# A nanobody on the helices and C-terminal loop of a YbaB/EbfC family protein

The surface covered here has two characters. One part is helical and mostly greasy, lined with small and medium aliphatic side chains. The other is a loop late in the chain, rich in aromatic residues and exposed backbone. The target is a YbaB/EbfC family DNA-binding protein from Tsukamurella, possibly a single domain of it, and the binder is a nanobody. Every structure and every effect on binding described below is a computed estimate, and none has been tested at the bench.

Target sequence: MDTTPQFWSDAAHAEKTSEQAHEVRERLARVSGTGTAARGDVRVTVGMGGRLTGVVIAGRAMEYSGEALSAEIMTAASLAEKAAAREVHSIATEFYPGLDFWDQYTGEAER

Starting nanobody: DVQLQASGGGSVQAGGSLRLSCVASQNIADFFANGWYRQVPGSQRERVALIFFDFAHTAGSVEGRFTISRDNAKNSIYLQMNNLKPEDSAVYYCRAQGFSSYWGQGTQVTVSS

Both chains are numbered sequentially from their first residue, so nanobody positions do not follow antibody numbering schemes.

In the starting model, CDR2 covers the helices. Binder F52 packs on target V24, L28, A92, Y96 and L99; F53 on A21, V24, R25, L28 and Y96; F55 on M48, A85, V88 and W102. CDR1 and CDR3 meet the loop: F32 sits on Y96, A33 and Q97 on L99 and F101, and R95 forms a salt bridge with D100. Framework residue R47 hydrogen-bonds to the loop's backbone. This design is the first template.

## CDR2 on the helical face

The first mutant carries F to K at position 55, in CDR2. This variant shows much poorer predicted binding, so the template stays. The phenylalanine packs among M48, A85, V88 and W102, while the lysine mutant gives no reliable model of the complex. A likely reason is that a positive charge is poorly suited to such apolar surroundings.

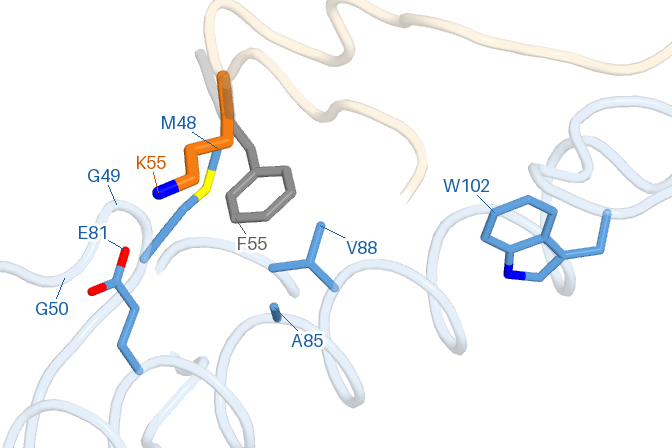
F to K at position 55, with the old side chain gray, the new one orange and target residues including M48, A85, V88 and W102 in blue. Dashes in these pictures mark polar contacts in a single prediction; the discussion ignores those that don't recur across predictions.

Next comes F to Y at position 52, also in CDR2. The mutation is predicted to weaken binding to the target strongly, and the template is kept. F52 lies against V24, L28, A92, Y96 and L99; with tyrosine, no dependable placement emerges. The added hydroxyl probably fits badly in this largely greasy contact.

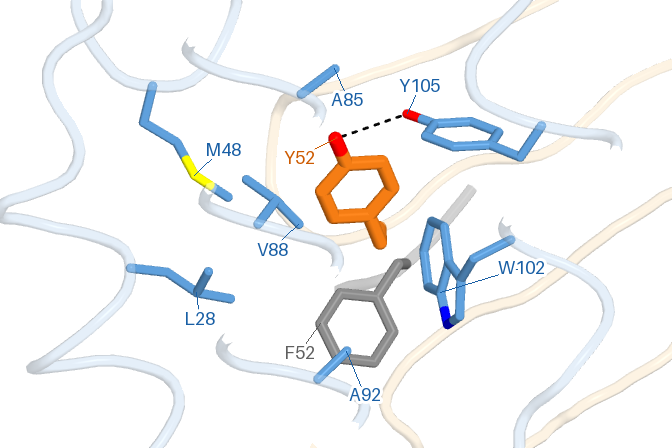
F to Y at position 52, near target residues L28, V88, A92 and W102.

The next mutant combines A to F at position 33 in CDR1, F to Y at position 53 in CDR2 and Q to I at position 97 in CDR3. Here the trio lowers predicted binding by a wide margin, and the template is unchanged. A33 and Q97 both touch L99 and F101, and F53 covers A21, V24, R25, L28 and Y96. The mutant's own contacts cannot be read with confidence, and the loss cannot be assigned to any one mutation.

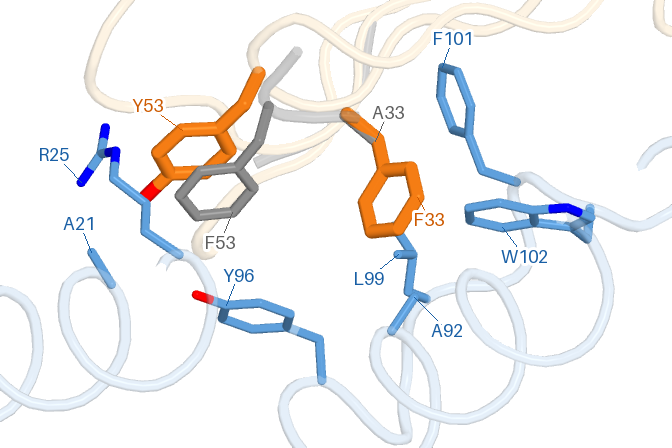
F to Y at position 53 and A to F at position 33, laid onto the earlier design's pose, near target residues A21, R25, Y96, L99 and F101.

Position 53 then changes alone, F to V. This variant shows far poorer predicted binding, and the template carries on. The phenylalanine spans A21, V24, R25, L28 and Y96, and no trustworthy pose replaces that arrangement. Valine is smaller and lacks an aromatic ring, so it probably cannot cover the same area.

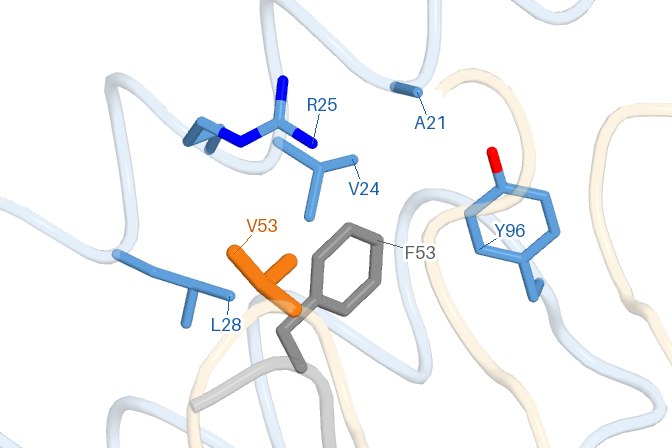
F to V at position 53, beside target residues A21, V24, R25, L28 and Y96.

Another triple mutant has G to A at position 35 in CDR1, F to L at position 53 and Q to P at position 97. Together these are predicted to weaken binding greatly, so none is kept. G35 only grazes F101, whereas F53 and Q97 make fuller contacts with the helices and with L99 and F101. The modelled complex is too uncertain to show which change matters, although leucine, like valine, offers no aromatic ring at position 53.

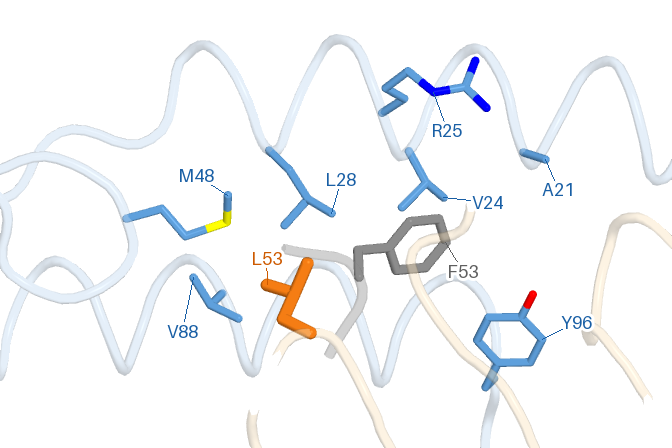
F to L at position 53, near target residues A21, V24, R25, L28 and Y96.

The following mutant joins L to G at position 50 and F to L at position 52, both in CDR2, with F to Y at position 99 in CDR3. Here the combination lowers predicted binding, and the template remains. L50 packs on F101 and W102, F52 on the helices, Y96 and L99, while F99 has only slight contact with T17. Glycine removes the whole side chain at position 50, which may contribute, but the three effects are not separated and the pose is unreliable.

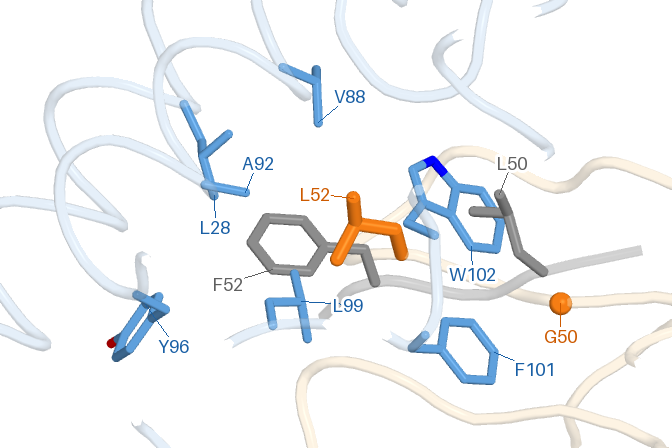
F to L at position 52 and L to G at position 50, near target residues L28, A92, Y96, F101 and W102.

## CDR1 and CDR3 beside Y96 and L99

Attention shifts to the neighboring loops with D to N at position 30 and A to G at position 33 in CDR1, plus G to L at position 98 in CDR3. This variant shows better predicted binding and becomes the new template, carrying N30, G33 and L98. Position 30 touches nothing steadily before or after. G33 gives up packing on L99 and keeps only a light touch on F101, while L98 gains slight contact with L99. Elsewhere F52 reaches V88 and F53 loses Y96. These small shifts do not clearly explain the gain, which belongs to the set.

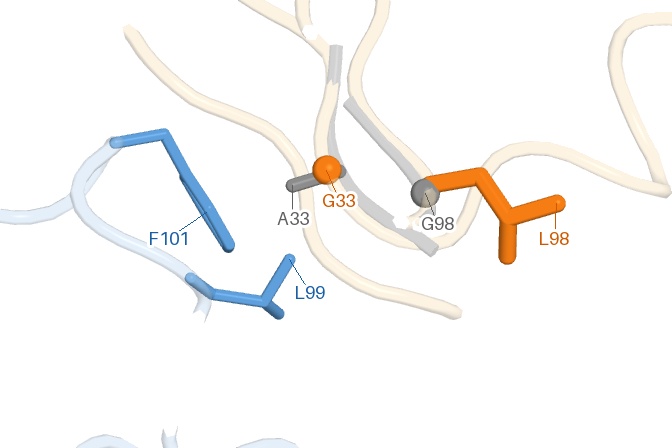
A to G at position 33 and G to L at position 98, beside target residues L99 and F101.

D to E at position 54, in CDR2, is tried alone. The mutation is predicted to leave binding to the target about unchanged, and D54 stays in the template. The aspartate makes light contact with R25 and M48; the longer glutamate forms a salt bridge with R25. A backbone hydrogen bond also appears between binder S43 and target E110, but F52 loses V88. The new charge pairing evidently brings no net predicted benefit.

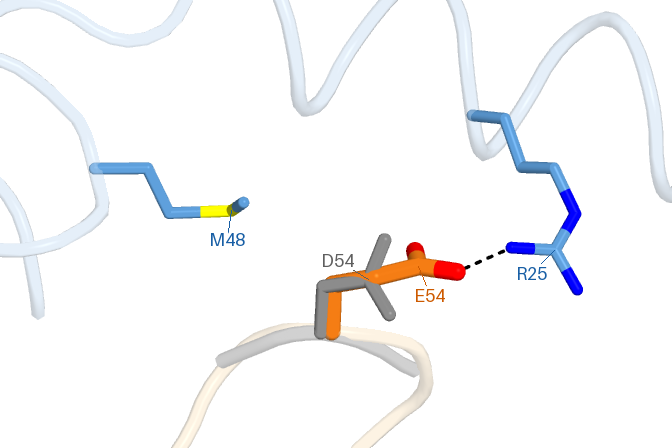
D to E at position 54, beside target residues R25 and M48.

The next mutant has L to M at position 50, F to L at position 52 and D to S at position 54. Here the three CDR2 mutations lower predicted binding sharply, and the template stands. L50 rests on F101 and W102, and F52 on V24, L28, V88, A92, Y96 and F101. Neither set of contacts can be followed into the mutant, whose pose is unreliable. Losing the aromatic ring at position 52 is a plausible contributor, but the set does not isolate it.

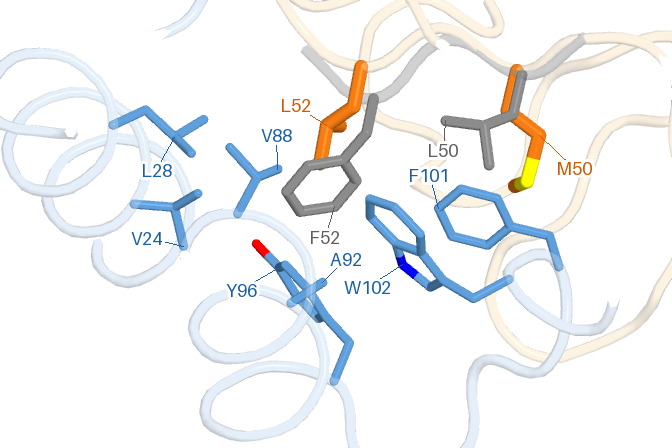
F to L at position 52 and L to M at position 50, laid onto the earlier design's pose, near target residues V24, L28, A92, Y96, F101 and W102.

In CDR1, F to P at position 32 is the only change. This variant shows better predicted binding, and P32 joins the template. Both residues pack on Y96, so the aromatic ring is not essential for that contact. Around it, F53 and L98 now also pack on Y96, and the Q97 side chain hydrogen-bonds to the backbone of G98, while F52 loses V88. The gain may reflect this fuller set of neighboring contacts.

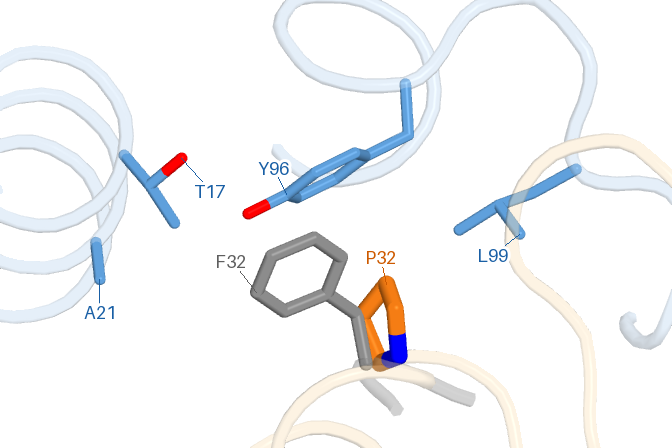
F to P at position 32, near target residues T17, A21, Y96 and L99.

## CDR2 and CDR3 around the C-terminal loop

A further mutant carries I to V at position 51 and F to V at position 52 in CDR2, and Q to F at position 97 in CDR3. The set is predicted to weaken binding severely, leaving the template as it was. I51 only brushes F101. F52 packs widely across the helices and loop, and Q97 hydrogen-bonds to D100 and to the backbone of G98, D100 and F101. Phenylalanine cannot make those side-chain hydrogen bonds, a possible factor, though the pose is unclear and the changes are confounded.

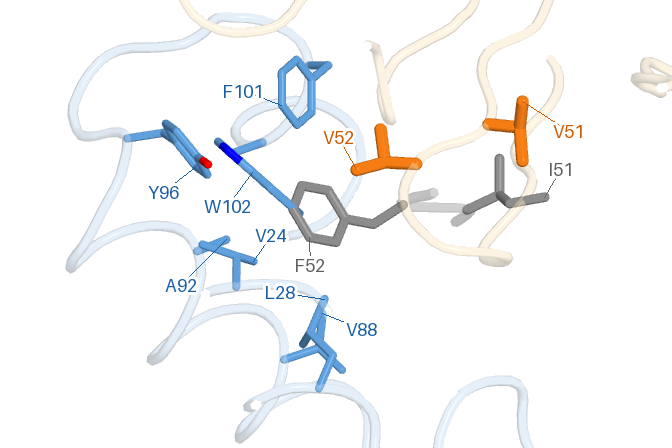
F to V at position 52 and I to V at position 51, near target residues V24, L28, A92, Y96, F101 and W102.

The next trio is P to D at position 32 and G to M at position 33 in CDR1, with F to W at position 52 in CDR2. Here it lowers predicted binding by a large amount, and the template is retained. P32 packs on Y96, G33 lightly touches L99 and F101, and F52 fills the space between the helices and the loop. Tryptophan's greater bulk may be hard to fit there, but no confident model separates its effect from the other two.

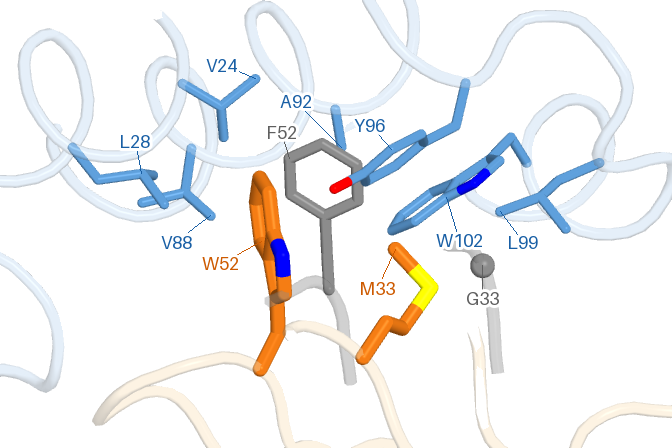
F to W at position 52 and G to M at position 33, near target residues V24, L28, A92, Y96, L99 and W102.

N to V at position 34 in CDR1, T to Y at position 58 in CDR2 and L to F at position 98 in CDR3 come together next. This variant shows poorer predicted binding, so the template continues. N34 loses a faint contact with F101, and position 58 reaches nothing steadily in either model. F98 leaves Y96 for H13 and A14, while Q26, N30 and F31 pick up packing on A11, A14 and D10. Q97 loses its hydrogen bond to the backbone of G98. The extra contacts evidently do not compensate.

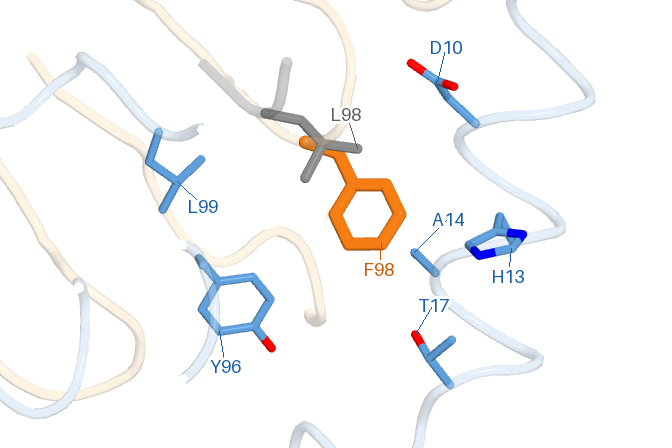
L to F at position 98, near target residues D10, H13, A14, T17, Y96 and L99.

Another mutant has G to E at position 33 in CDR1, with Q to P at position 97 and L to Y at position 98 in CDR3. Together these are predicted to weaken binding drastically, and the template is kept. E33 packs on L99 and F101, and Y98 on Y96 and L99, yet P97 loses the glutamine's hydrogen bonds and its packing on L99. The binder shifts, and framework contacts from Y37, E46 and R47 to the loop disappear. Proline has no polar side chain to replace glutamine's, which may contribute to the loss.

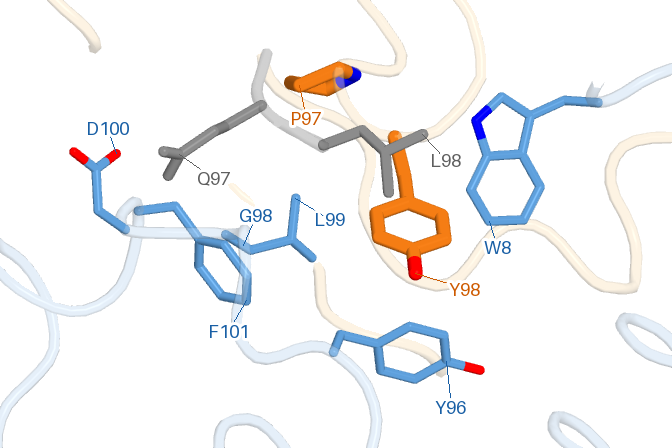
Q to P at position 97 and L to Y at position 98, near target residues Y96, G98, L99, D100 and F101.

F to L at position 52 now stands alone. Here it lowers predicted binding greatly, and F52 remains in the template. The phenylalanine packs on V24, L28, A92, Y96, L99, F101 and W102, and the leucine mutant yields no firm pose. Leucine is also greasy, so hydrophobicity alone does not seem enough; the aromatic ring probably matters.

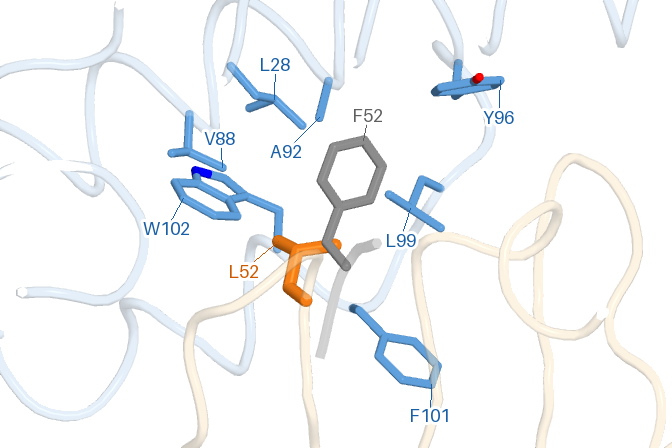
F to L at position 52, near target residues L28, A92, Y96, L99, F101 and W102.

L to F at position 98 is likewise isolated. This variant shows poorer predicted binding, and L98 is retained. The leucine packs on Y96; the phenylalanine keeps that contact and adds H13 and T17. More contact therefore does not mean a better prediction here, and the contacts alone do not explain why.

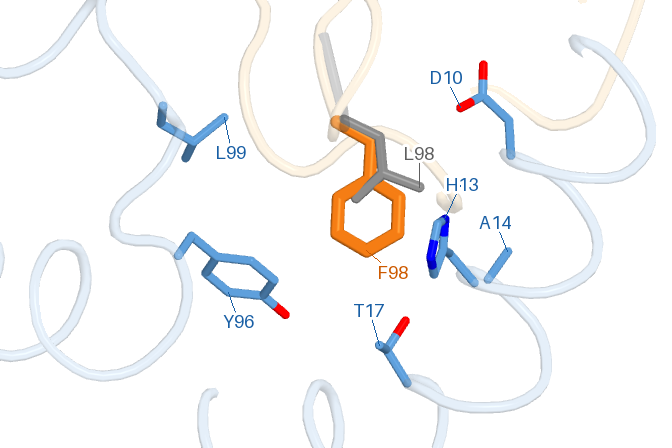
L to F at position 98, with the old binder laid onto the new pose, near target residues H13, A14, T17, Y96 and L99.

## CDR2 between the helices and W102

The next mutant combines F to Y at position 55 in CDR2 with F to E at position 99 and S to R at position 100 in CDR3. The set is predicted to strengthen binding to the target, and all three mutations enter the template. Y55 keeps the packing on M48, A85, V88 and W102. E99 only grazes G98, and R100 has no steady contact. Elsewhere, binder E63 no longer sits close to the like-charged target E81, which may ease repulsion. No single mutation can claim the gain.

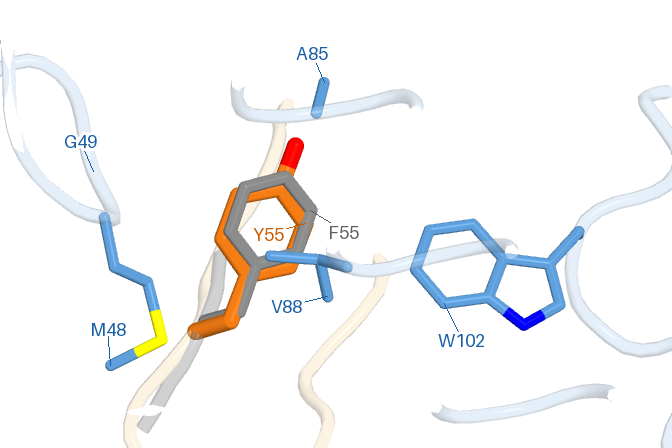
F to Y at position 55, near target residues M48, A85, V88 and W102.

On this template, P to D at position 32 in CDR1 joins F to Y at position 53 and D to Q at position 54 in CDR2. Here the trio lowers predicted binding markedly, and the template stays. D32 gains a salt bridge with K16 and a hydrogen bond to Y96, but the binder takes a different pose. Y53 now packs only on M48, having left the helical residues and Y96, and Q54 has no steady contact. The local polar gains evidently do not offset the wider rearrangement.

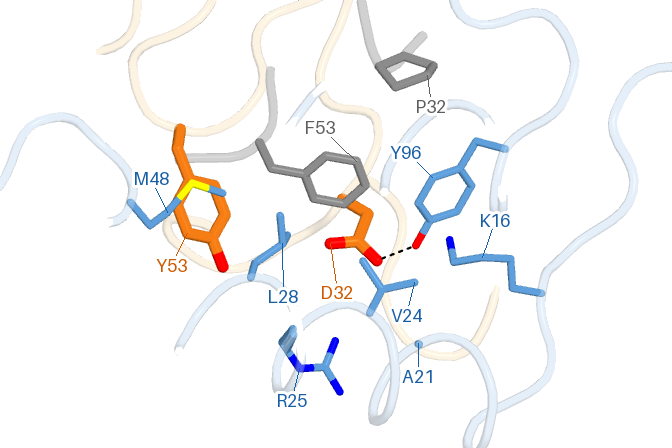
F to Y at position 53 and P to D at position 32, near target residues K16, A21, V24, R25, M48 and Y96.

L to A at position 50, I to L at position 51 and F to H at position 53 change CDR2 together. This variant shows much poorer predicted binding, and the template is unchanged. A50 keeps F101 but loses W102, L51 still only brushes F101, and H53 gives up R25 and Y96. E46 also loses its packing on Y105, and R47 its hydrogen bond to the backbone of D103. Alanine's smaller side chain may account for the lost contact with W102, but the overall drop belongs to the set.

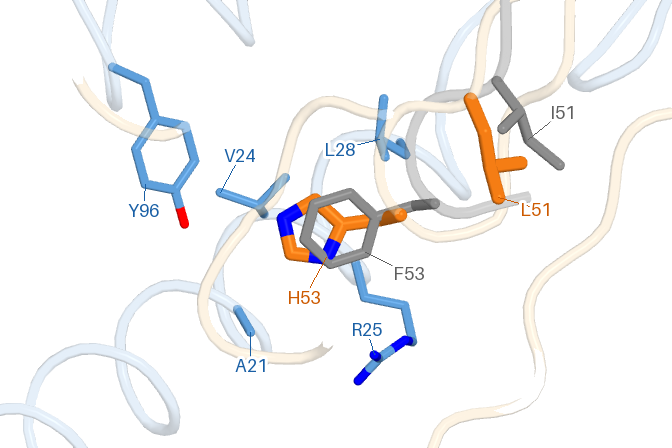
F to H at position 53 and I to L at position 51, near target residues A21, V24, R25, L28 and Y96.

## The complete interface

The best design is therefore the template carrying N30, P32, G33, Y55, L98, E99 and R100. Its predicted binding is far better than that of the starting nanobody.

Best design: DVQLQASGGGSVQAGGSLRLSCVASQNIANFPGNGWYRQVPGSQRERVALIFFDYAHTAGSVEGRFTISRDNAKNSIYLQMNNLKPEDSAVYYCRAQLERSYWGQGTQVTVSS

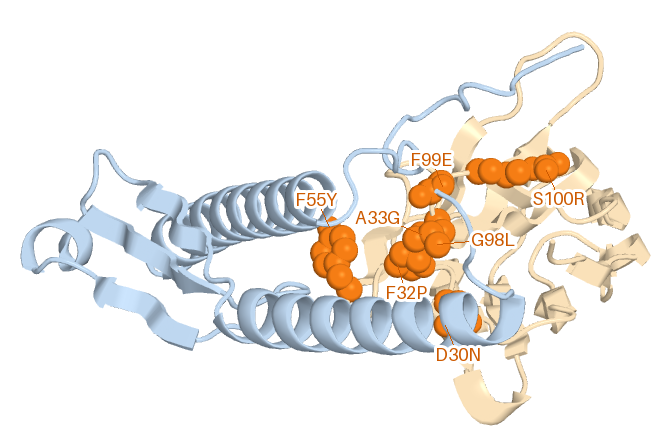
The whole complex, with the target pale blue, the binder pale orange and the side chains that differ from the start shown as orange spheres.

## What this target wants from a binder

The predictions favor a greasy, aromatic CDR2 on the helices. Phenylalanine at position 52 is the clearest requirement: tyrosine and leucine each cost much predicted binding alone, and valine and tryptophan appear only in losing sets. Phenylalanine is also favored at position 53, where valine fails alone and tyrosine, leucine and histidine fail in company. Position 55 wants an aromatic residue. Lysine there is best avoided, while tyrosine is compatible with a gain whose source remains shared.

Nearer the loop, proline at position 32 is favored over phenylalanine, and leucine at position 98 over phenylalanine. Glycine at position 33 belongs to a winning set, while phenylalanine, methionine and glutamate there occur only in losing ones. Leucine at position 50 and glutamine at position 97 look worth keeping for their contacts with the loop, but their replacements were never tested alone. R47 and R95 supply polar contacts to the loop and were never varied, so their importance is inferred from the model only.

The wider caution is against counting contacts. A new salt bridge at position 54 brings no predicted gain, and added packing at position 98 accompanies a loss. The predictions favor keeping the CDR2 aromatics seated and the loop contacts intact over adding isolated interactions at the edge.